# Fitting a minibinder to a bacterial peptidase C39 domain

How can one small protein cover greasy side chains while accommodating the charges around them? That is the problem posed by this site on a bacterial peptidase C39 domain-containing protein, where aromatic and aliphatic residues lie among arginines and carboxylates.

Target sequence: MKIPYYAQTAEFTCGPACVLMIFKLFDPRLKLNRTLEFEVWRQCNMIGVRGSDPFGMSVPLLAAGCEVHLVTQRKGMLNLSLWRKRLREHSFTPEDARLAVFGIAENRKRALGRGLSVEHGRLTVERVAGSFNEGFIPVALVHMGVVHQLDIPHWVVVTGVGEDHVAFNDPYPPKGGKGIRVRRKEFQKMLDDVGTRIGLSPSILFIRNCKTTRIEEDLGQWRK

Starting binder: MFFFFFKMPKSTRRRYRRILRRLDQAVEKLFKKPDNDEDARRLMESYYDLHVQLSELLEEAFYR

Backbone model:
């Protein structure tokens, strides 16, 4: 599938960059820039940690009129003990961790208030392939150990699921790019390692049918 | 979603941490369950105002 590419301009804006790729697909006249990237970030991020959680990611997409279905394996977003350990190892403070917990809860409230569809279930490459073949665009939370040897969570846009490979757009400019390919087993490990190595719930947003012609104005209303 | 730290000038980092500390103070009060809906709204409004300040600070930071 041809999906427009956008490279993130900050280390923590992979989620917003993926959202911008979706927006450009459904509104080809939209100009993508750092200002819009940060407007999206304001809606997505969990504060303290600066990354975007799956509920936060849903908010700007729902505001733009997209159909969004979140599949997230755990009922709670965080394995708290592992999450806190990983944050300490990356030099985040206890305050940062507490802010992230509150931010995720607030993002969940906003996403559900906008009608987010949520399912709890096992995420497999077969599930991703099925949804992709039904016309959904998967925006996946992955662990970067396989492709960049980095022990961090990251967002990518799935652009193809073949017999042996998964193709995706990776917004991270040093080593990312358009149409990155990995084996199906490698992609499965990228999904699973989000849970086992980071303590975030493995999660994918399945997106289609974005129905807005005024994305920039809609994003300016994020506090509402 | 990233765990990366990026480098900031000392004054920018000090402002960043001050905003985070104020956010944390507001969150702590929200966890304690405000006495009434008006107090809760004021705390959430402060939270969002600080969030905007944080976002503007980080958007200004030129970092790669």
């Amino acid at each position: 599938m041809k999906i427009p590419y956008y490279a993130q301009t900050a280390e923590f804006t992979c989620g917003p960059a993926c959202v911008l790729m979706i927006f450009k697909l459904f509104d080809p006249r939209l100009k993508l820039n750092r200002t819009l990237e940060f407007e999206v970030w304001r809606q997505c991020n969990m504060i303290g940690v600066r990354g975007s959680d799956p509920f936060g990611m849903s908010v700007p997409l729902l505001a733009a009129g997209c159909e969004v279905h979140l599949v997230t394996q755990r009922k709670g977003m965080l394995n708290l003990s592992l999450w806190r350990k990983r944050l300490r190892e990356h030099s985040f403070t206890p305050e940062d961790a507490r802010l992230a917990v509150f931010g995720i809860a607030e993002n969940r409230k906003r996403a559900l208030g906008r009608g987010l569809s949520v399912e709890h279930g096992r995420l497999t490459v077969e599930r991703v392939a099925g949804s992709f073949n039904e016309g959904f665009i998967p925006v996946a939370l992955v662990h970067m150990g396989v492709v960049h040897q980095l022990d961090i969570p990251h967002w990518v846009v799935v652009t193809g699921v073949g017999e042996d490979h998964v193709a995706f757009n990776d917004p991270y400019p040093p080593k990312g790019g358009k149409g990155i390919r990995v084996r199906r087993k490698e992609f499965q490990k990228m999904l699973d390692d989000v849970g086992t190595r980071i303590g975030l719930s493995p999660s994918i947003l399945f997106i289609r049918n974005c129905k807005t012609t005024r994305i920039e104005e809609d994003l300016g209303q994020w506090r509402k | 979603m990233f765990f990366f730290f990026f480098k900031m000038p000392k004054s920018t980092r000090r402002r960043y941490r001050r905003i985070l500390r104020r956010l944390d103070q507001a969150v702590e009060k929200l966890f304690k369950k405000p006495d009434n809906d008006e107090d809760a709204r004021r705390l959430m409004e402060s939270y969002y105002d600080l969030h905007v300040q944080l976002s503007e600070l980080l958007e200004e930071a030129f970092y790669r």

The binder has 64 residues, forming a phenylalanine-rich opening loop and two helices. Each candidate mutates the running best, initially this starting design. All structures and binding outcomes here are computed, with no affinity measurements behind them.

## Candidate 1

Problem: Are Glu45→Asp, Asp49→Gln and Glu56→His, in the binder's second helix, worth making?

Solution: Not for binding; no change is expected. Gln49 gives up a salt bridge to target Arg223, and Asp45 loses a glancing contact there. His56 gains a hydrogen bond to target Arg42. These effects may cancel or simply be small. The starting design stays.

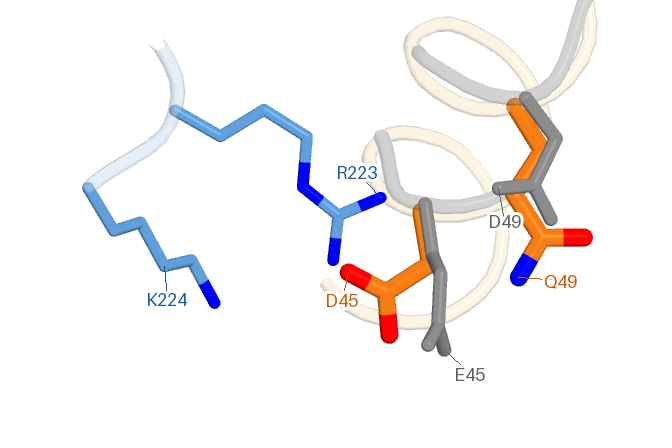
Asp49→Gln and Glu45→Asp with target Arg223 and Lys224; old side chains are gray, new ones orange and target residues blue. Dashes in these pictures mark polar contacts in a single prediction; the text follows the consensus of the predictions, so the two can differ.

## Candidate 2

Problem: Which way do Phe4→Ile in the loop and Met44→Arg in the second helix shift affinity?

Solution: Downward, the prediction says. Ile4 still touches target Glu11 and adds Ile152, but the backbone hydrogen bond to target Arg50 disappears. Arg44 trades packing on target Phe102 and Glu106 for a salt bridge with Glu106, perhaps poor payment for uncovering an aromatic ring. Neither mutation is kept.

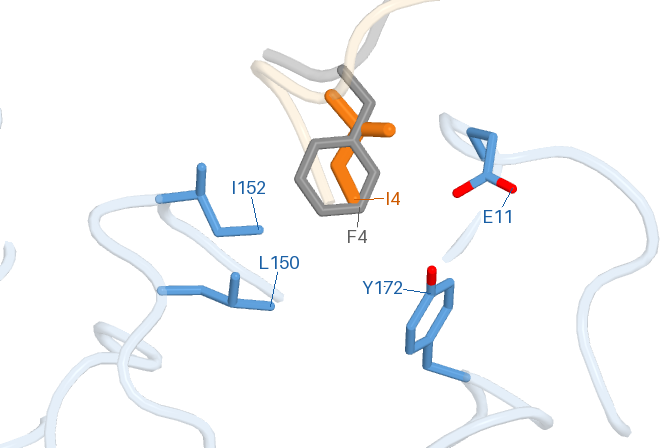
Phe4→Ile with target Glu11, Leu150, Ile152 and Tyr172.

## Candidate 3

Problem: With Phe5→Tyr, Glu45→Lys and Arg64→Lys, is the binder stronger or weaker than the running best?

Solution: Weaker, as modelled, so it is dropped. Binder Phe5 and Glu45 only graze target Arg50 and Arg223, respectively, and none of the replacements holds a steady contact. The contacts do little to explain the decline.

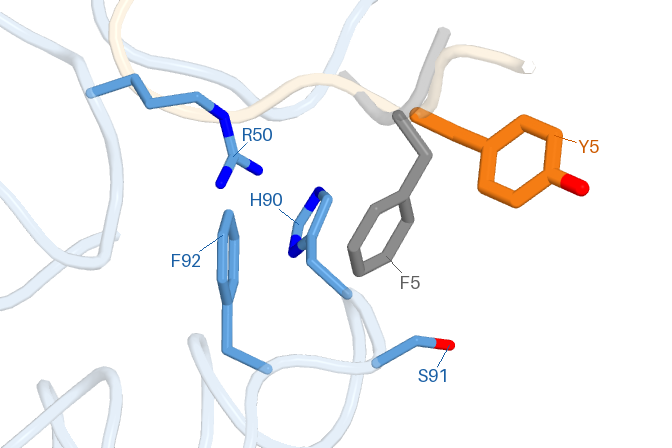
Phe5→Tyr with target Arg50, His90, Ser91 and Phe92.

## Candidate 4

Problem: Is it worth trying Phe2→Tyr in the loop with Ser55→Asp and Glu59→Arg in the second helix?

Solution: Probably not; predicted binding falls sharply, and no reliable complex emerges. In the running best, Phe2 touches target Cys14, Ser55 nestles against target Trp41 and Arg42, and Glu59 meets target Arg34 and Phe38. Arg59 could repel those arginines, but blame cannot be assigned. All three are discarded.

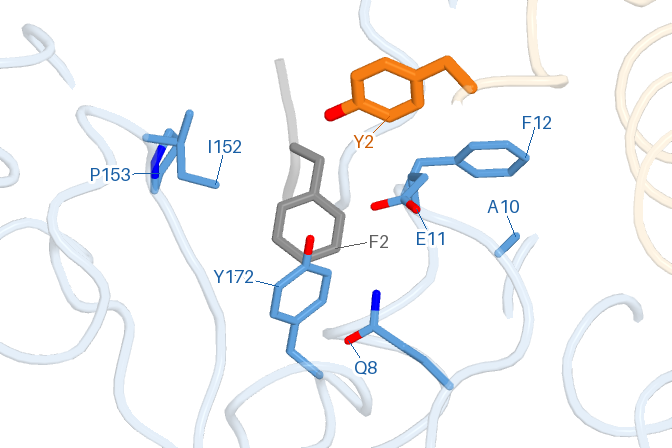
Phe2→Tyr, laid onto the earlier pose, with target Glu11, Phe12, Ile152 and Pro153.

## Candidate 5

Problem: In which direction do Leu20→Lys and His51→Lys, one in each helix, move affinity?

Solution: Upward; predicted affinity rises. Lys20 preserves leucine's packing on target Leu99 and adds a salt bridge to target Asp96, as suits a hydrocarbon chain with a charged tip. Lys51 gives up histidine's contacts with target Arg42 and Trp222, keeps Ile47 and hydrogen-bonds to the Asn45 backbone, despite the like charge of target Arg110 nearby. The pair shares the credit and enters the running best.

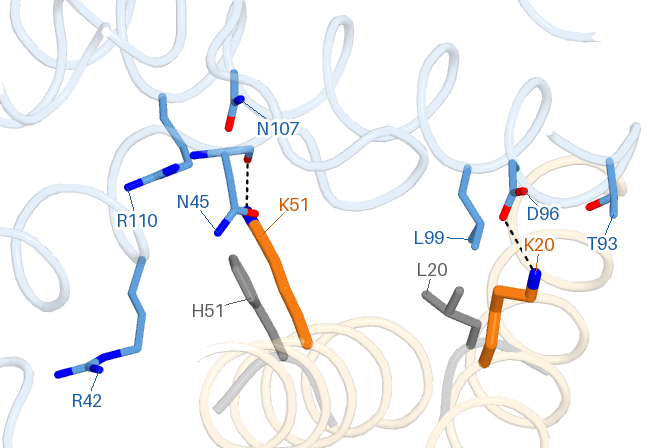
His51→Lys and Leu20→Lys with target Asn45, Asp96, Leu99 and Arg110.

## Candidate 6

Problem: Do Phe31→Leu in the first helix and Lys51→Arg in the second make a stronger or weaker binder?

Solution: Neither; it is predicted to be on par. Leu31 loses target Arg98 but still covers Phe102. Arg51 retains the bond to the target's Asn45 backbone and adds one to Asn107. Both seem adequate substitutes, but neither is adopted.

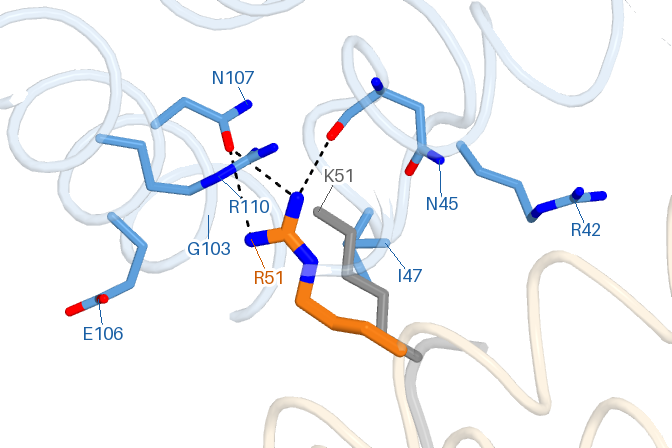
Lys51→Arg with target Asn45, Ile47, Asn107 and Arg110.

## Candidate 7

Problem: Would Phe5→Trp in the loop and Glu59→Asp in the second helix pay off?

Solution: Probably not; a large loss of binding is predicted. Trp5 loses light contacts with target Arg50 and His90. The shorter Asp59 keeps target Phe38 and the Arg42 salt bridge, but the backbone hydrogen bond to target Arg34 goes. Such modest changes hardly explain the size of the loss. The running best stands.

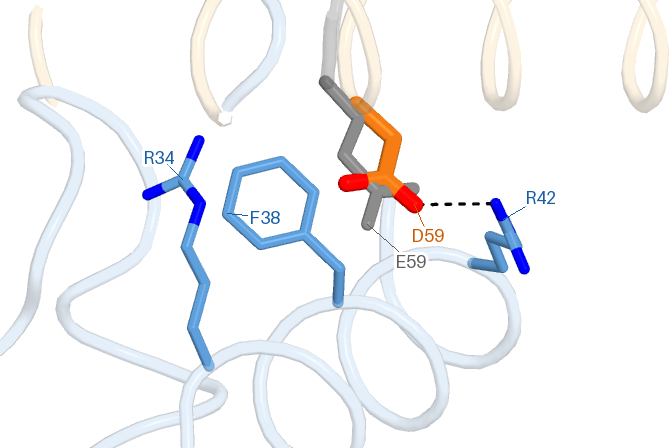
Glu59→Asp with target Arg34, Phe38 and Arg42.

## Candidate 8

Problem: Where do Met44→Phe, Tyr48→Glu and Glu59→Arg, all in the second helix, send affinity?

Solution: Downward, by prediction. Phe44 misses target Phe102. Glu48 loses tyrosine's hydrogen bond and packing with target Glu106, while Arg59 keeps target Phe38 but forfeits the Arg42 salt bridge. Both new charges match those of the former partners, so repulsion may contribute. The set is rejected.

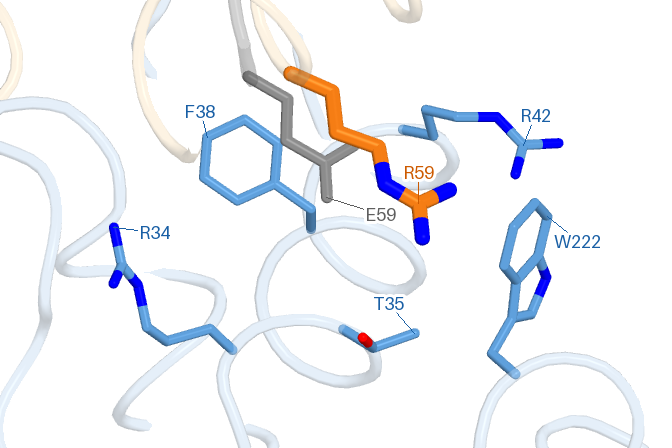
Glu59→Arg with target Arg34, Phe38 and Arg42.

## Candidate 9

Problem: Is the variant with Phe31→Leu and, near the binder's end, Tyr63→Phe stronger or weaker?

Solution: About equal in predicted binding. Leu31 again keeps target Phe102 and releases Arg98. Phe63 rests on target Arg34 as tyrosine does, suggesting the hydroxyl is dispensable. Nothing carries forward.

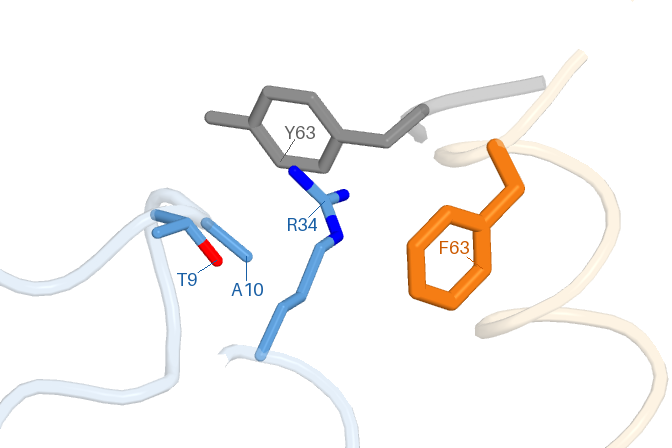
Tyr63→Phe with target Thr9, Ala10 and Arg34.

## Candidate 10

Problem: Are Met1→His in the loop and Glu56→Ser and Phe62→Ala in the second helix worthwhile?

Solution: Probably, yes; a gain in binding is predicted. His1 preserves backbone pairing with target Glu11 and packing on Ile152 and Tyr172, while a backbone bond to target His154 gives way to packing. Ser56 hydrogen-bonds to target Arg42, where glutamate has no steady contact. Ala62 keeps target Phe12 and adds Phe38 and a backbone bond to Arg34, perhaps because a smaller residue lets the helix approach. No mutation is isolated; together they form the new running best.

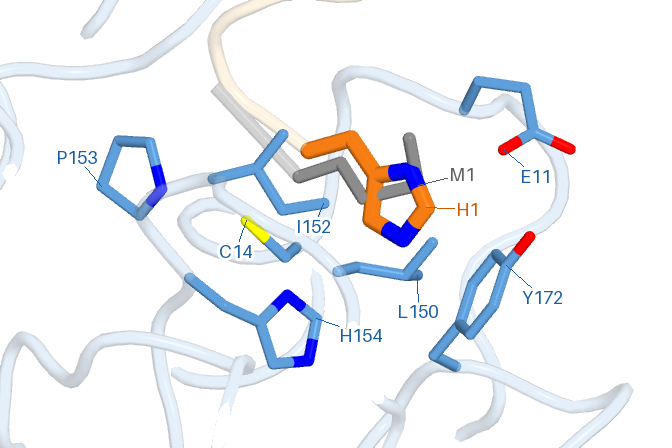
Met1→His with target Glu11, Ile152, His154 and Tyr172.

## Candidate 11

Problem: Which way does affinity move with Lys20→Gly, Lys51→Arg and Ser56→Gln?

Solution: Steeply downward in the prediction. Gly20 loses the salt bridge to target Asp96, scarcely reaches Leu99 and may loosen the first helix. Gln56 drops the bond to target Arg42. Arg51 makes the contacts tolerated in candidate 6, so suspicion falls on the other two. None is retained.

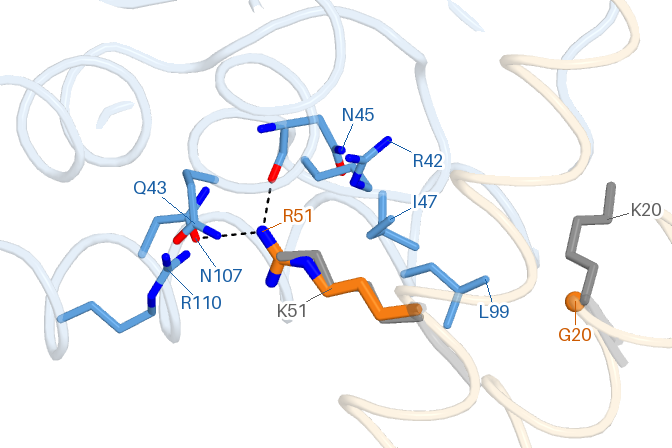
Lys51→Arg and Lys20→Gly with target Asn45, Leu99, Asn107 and Arg110.

## Candidate 12

Problem: Do Leu23→Met in the first helix and Glu59→Val and Ala62→Gln in the second strengthen or weaken binding?

Solution: Neither, as computed. Met23 keeps target Leu99 and adds Ile47. Val59 exchanges the salt bridge with target Arg42 for packing on Trp41, while Gln62 gains target Ala10 but loses the Arg34 bond. Added packing may offset the lost polar contacts. The running best is unchanged.

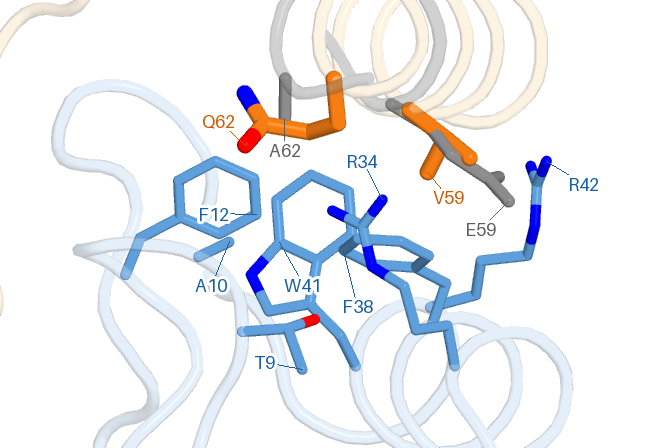
Ala62→Gln and Glu59→Val with target Ala10, Phe12, Phe38 and Trp41.

## Candidate 13

Problem: Is there anything to gain from Phe31→Ile and Glu59→Leu?

Solution: Not in binding; no change is expected. Ile31 keeps target Arg98 but leaves Phe102. Leu59 lies against target Phe12, Phe38, Trp41 and Arg42, again suggesting that hydrophobic contact can replace the salt bridge. Neither is taken up.

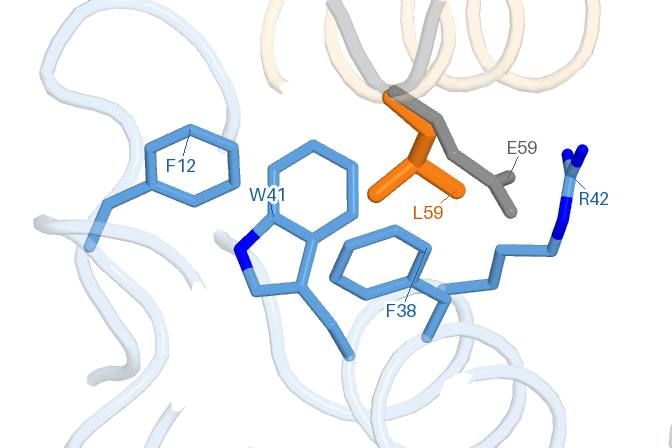
Glu59→Leu with target Phe12, Phe38, Trp41 and Arg42.

## Candidate 14

Problem: How do Tyr48→Leu, Ser55→Thr and Glu59→Asp, along the second helix, shift affinity?

Solution: Far downward, the prediction says. Leu48 loses target Glu106. Thr55 still touches target Trp41 and Arg42 but lacks serine's hydrogen bond to Asn45. Asp59 forms salt bridges with target Arg34 and Arg42, yet these do not rescue the candidate, which is set aside.

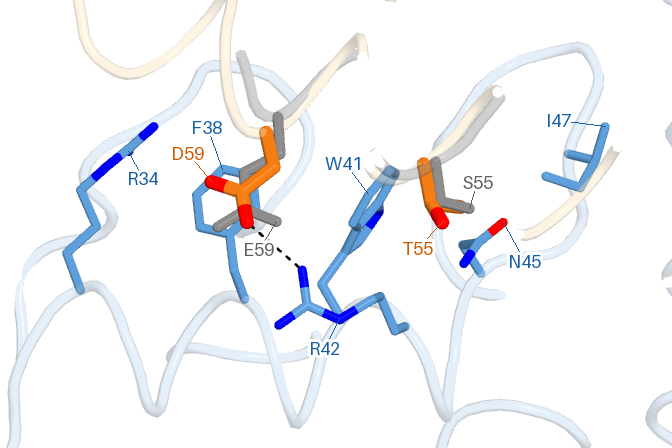
Ser55→Thr and Glu59→Asp with target Arg34, Trp41, Arg42 and Asn45.

## Candidate 15

Problem: Is the binder stronger or weaker with Lys51→Ser and Leu58→Arg in the second helix?

Solution: Much weaker in the prediction, with no trustworthy placement on the target. Serine is probably too short to copy lysine's contacts with target Asn45 and Ile47. Arg58 would put a positive charge where leucine lies against target Trp41 and Arg50. Either could be responsible, and both are dropped.

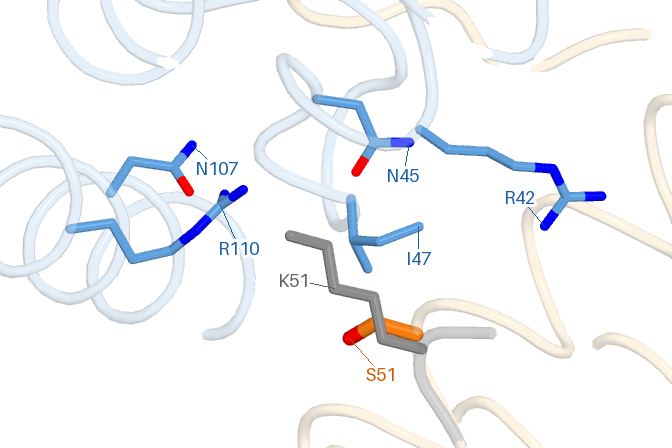
Lys51→Ser, laid onto the earlier pose, with target Asn45, Ile47 and Arg110.

## What the target asks of a binder

The overall best is candidate 10, carrying Met1→His, Leu20→Lys, His51→Lys, Glu56→Ser and Phe62→Ala. It is predicted to bind better than the start, through a confidently modelled interface.

Final binder: HFFFFFKMPKSTRRRYRRIKRRLDQAVEKLFKKPDNDEDARRLMESYYDLKVQLSSLLEEAAYR

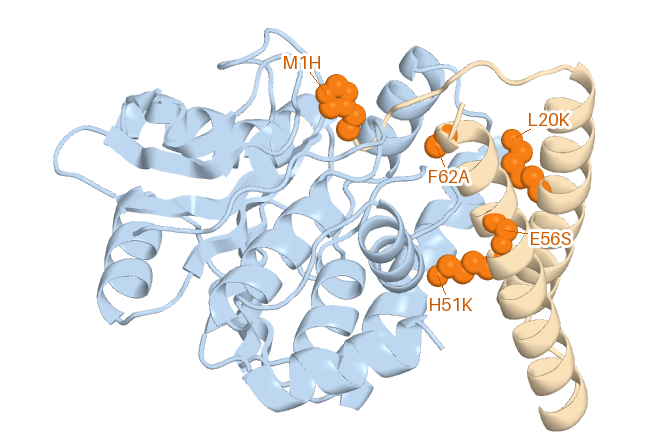
The final complex, with the target pale blue, the binder pale orange and changed side chains as orange spheres.

In the binder's loop, the predictions favor keeping the aromatics: Phe2 against target Met46 and Trp155, Phe3 against target Trp83 and Phe92, and Phe4 by target Glu11. The first helix should cover target Leu99 and Phe102 with hydrophobic side chains, while binder Lys20 reaches target Asp96.

Along the second helix, they favor Met44 on target Phe102, Tyr48 bonding to target Glu106, lysine or arginine at 51 for the target's Asn45 backbone, and Leu58 on target Trp41. Small residues suit binder positions 55, 56 and 62, though 62 also accepts glutamine. Position 59 takes glutamate, valine or leucine against target Phe38.

Avoid glycine at 20, aspartate or arginine at 59, and replacing Met44, Tyr48, Ser55 or Leu58. These cautions are inferences from combined mutations, each predicted to weaken binding as a set.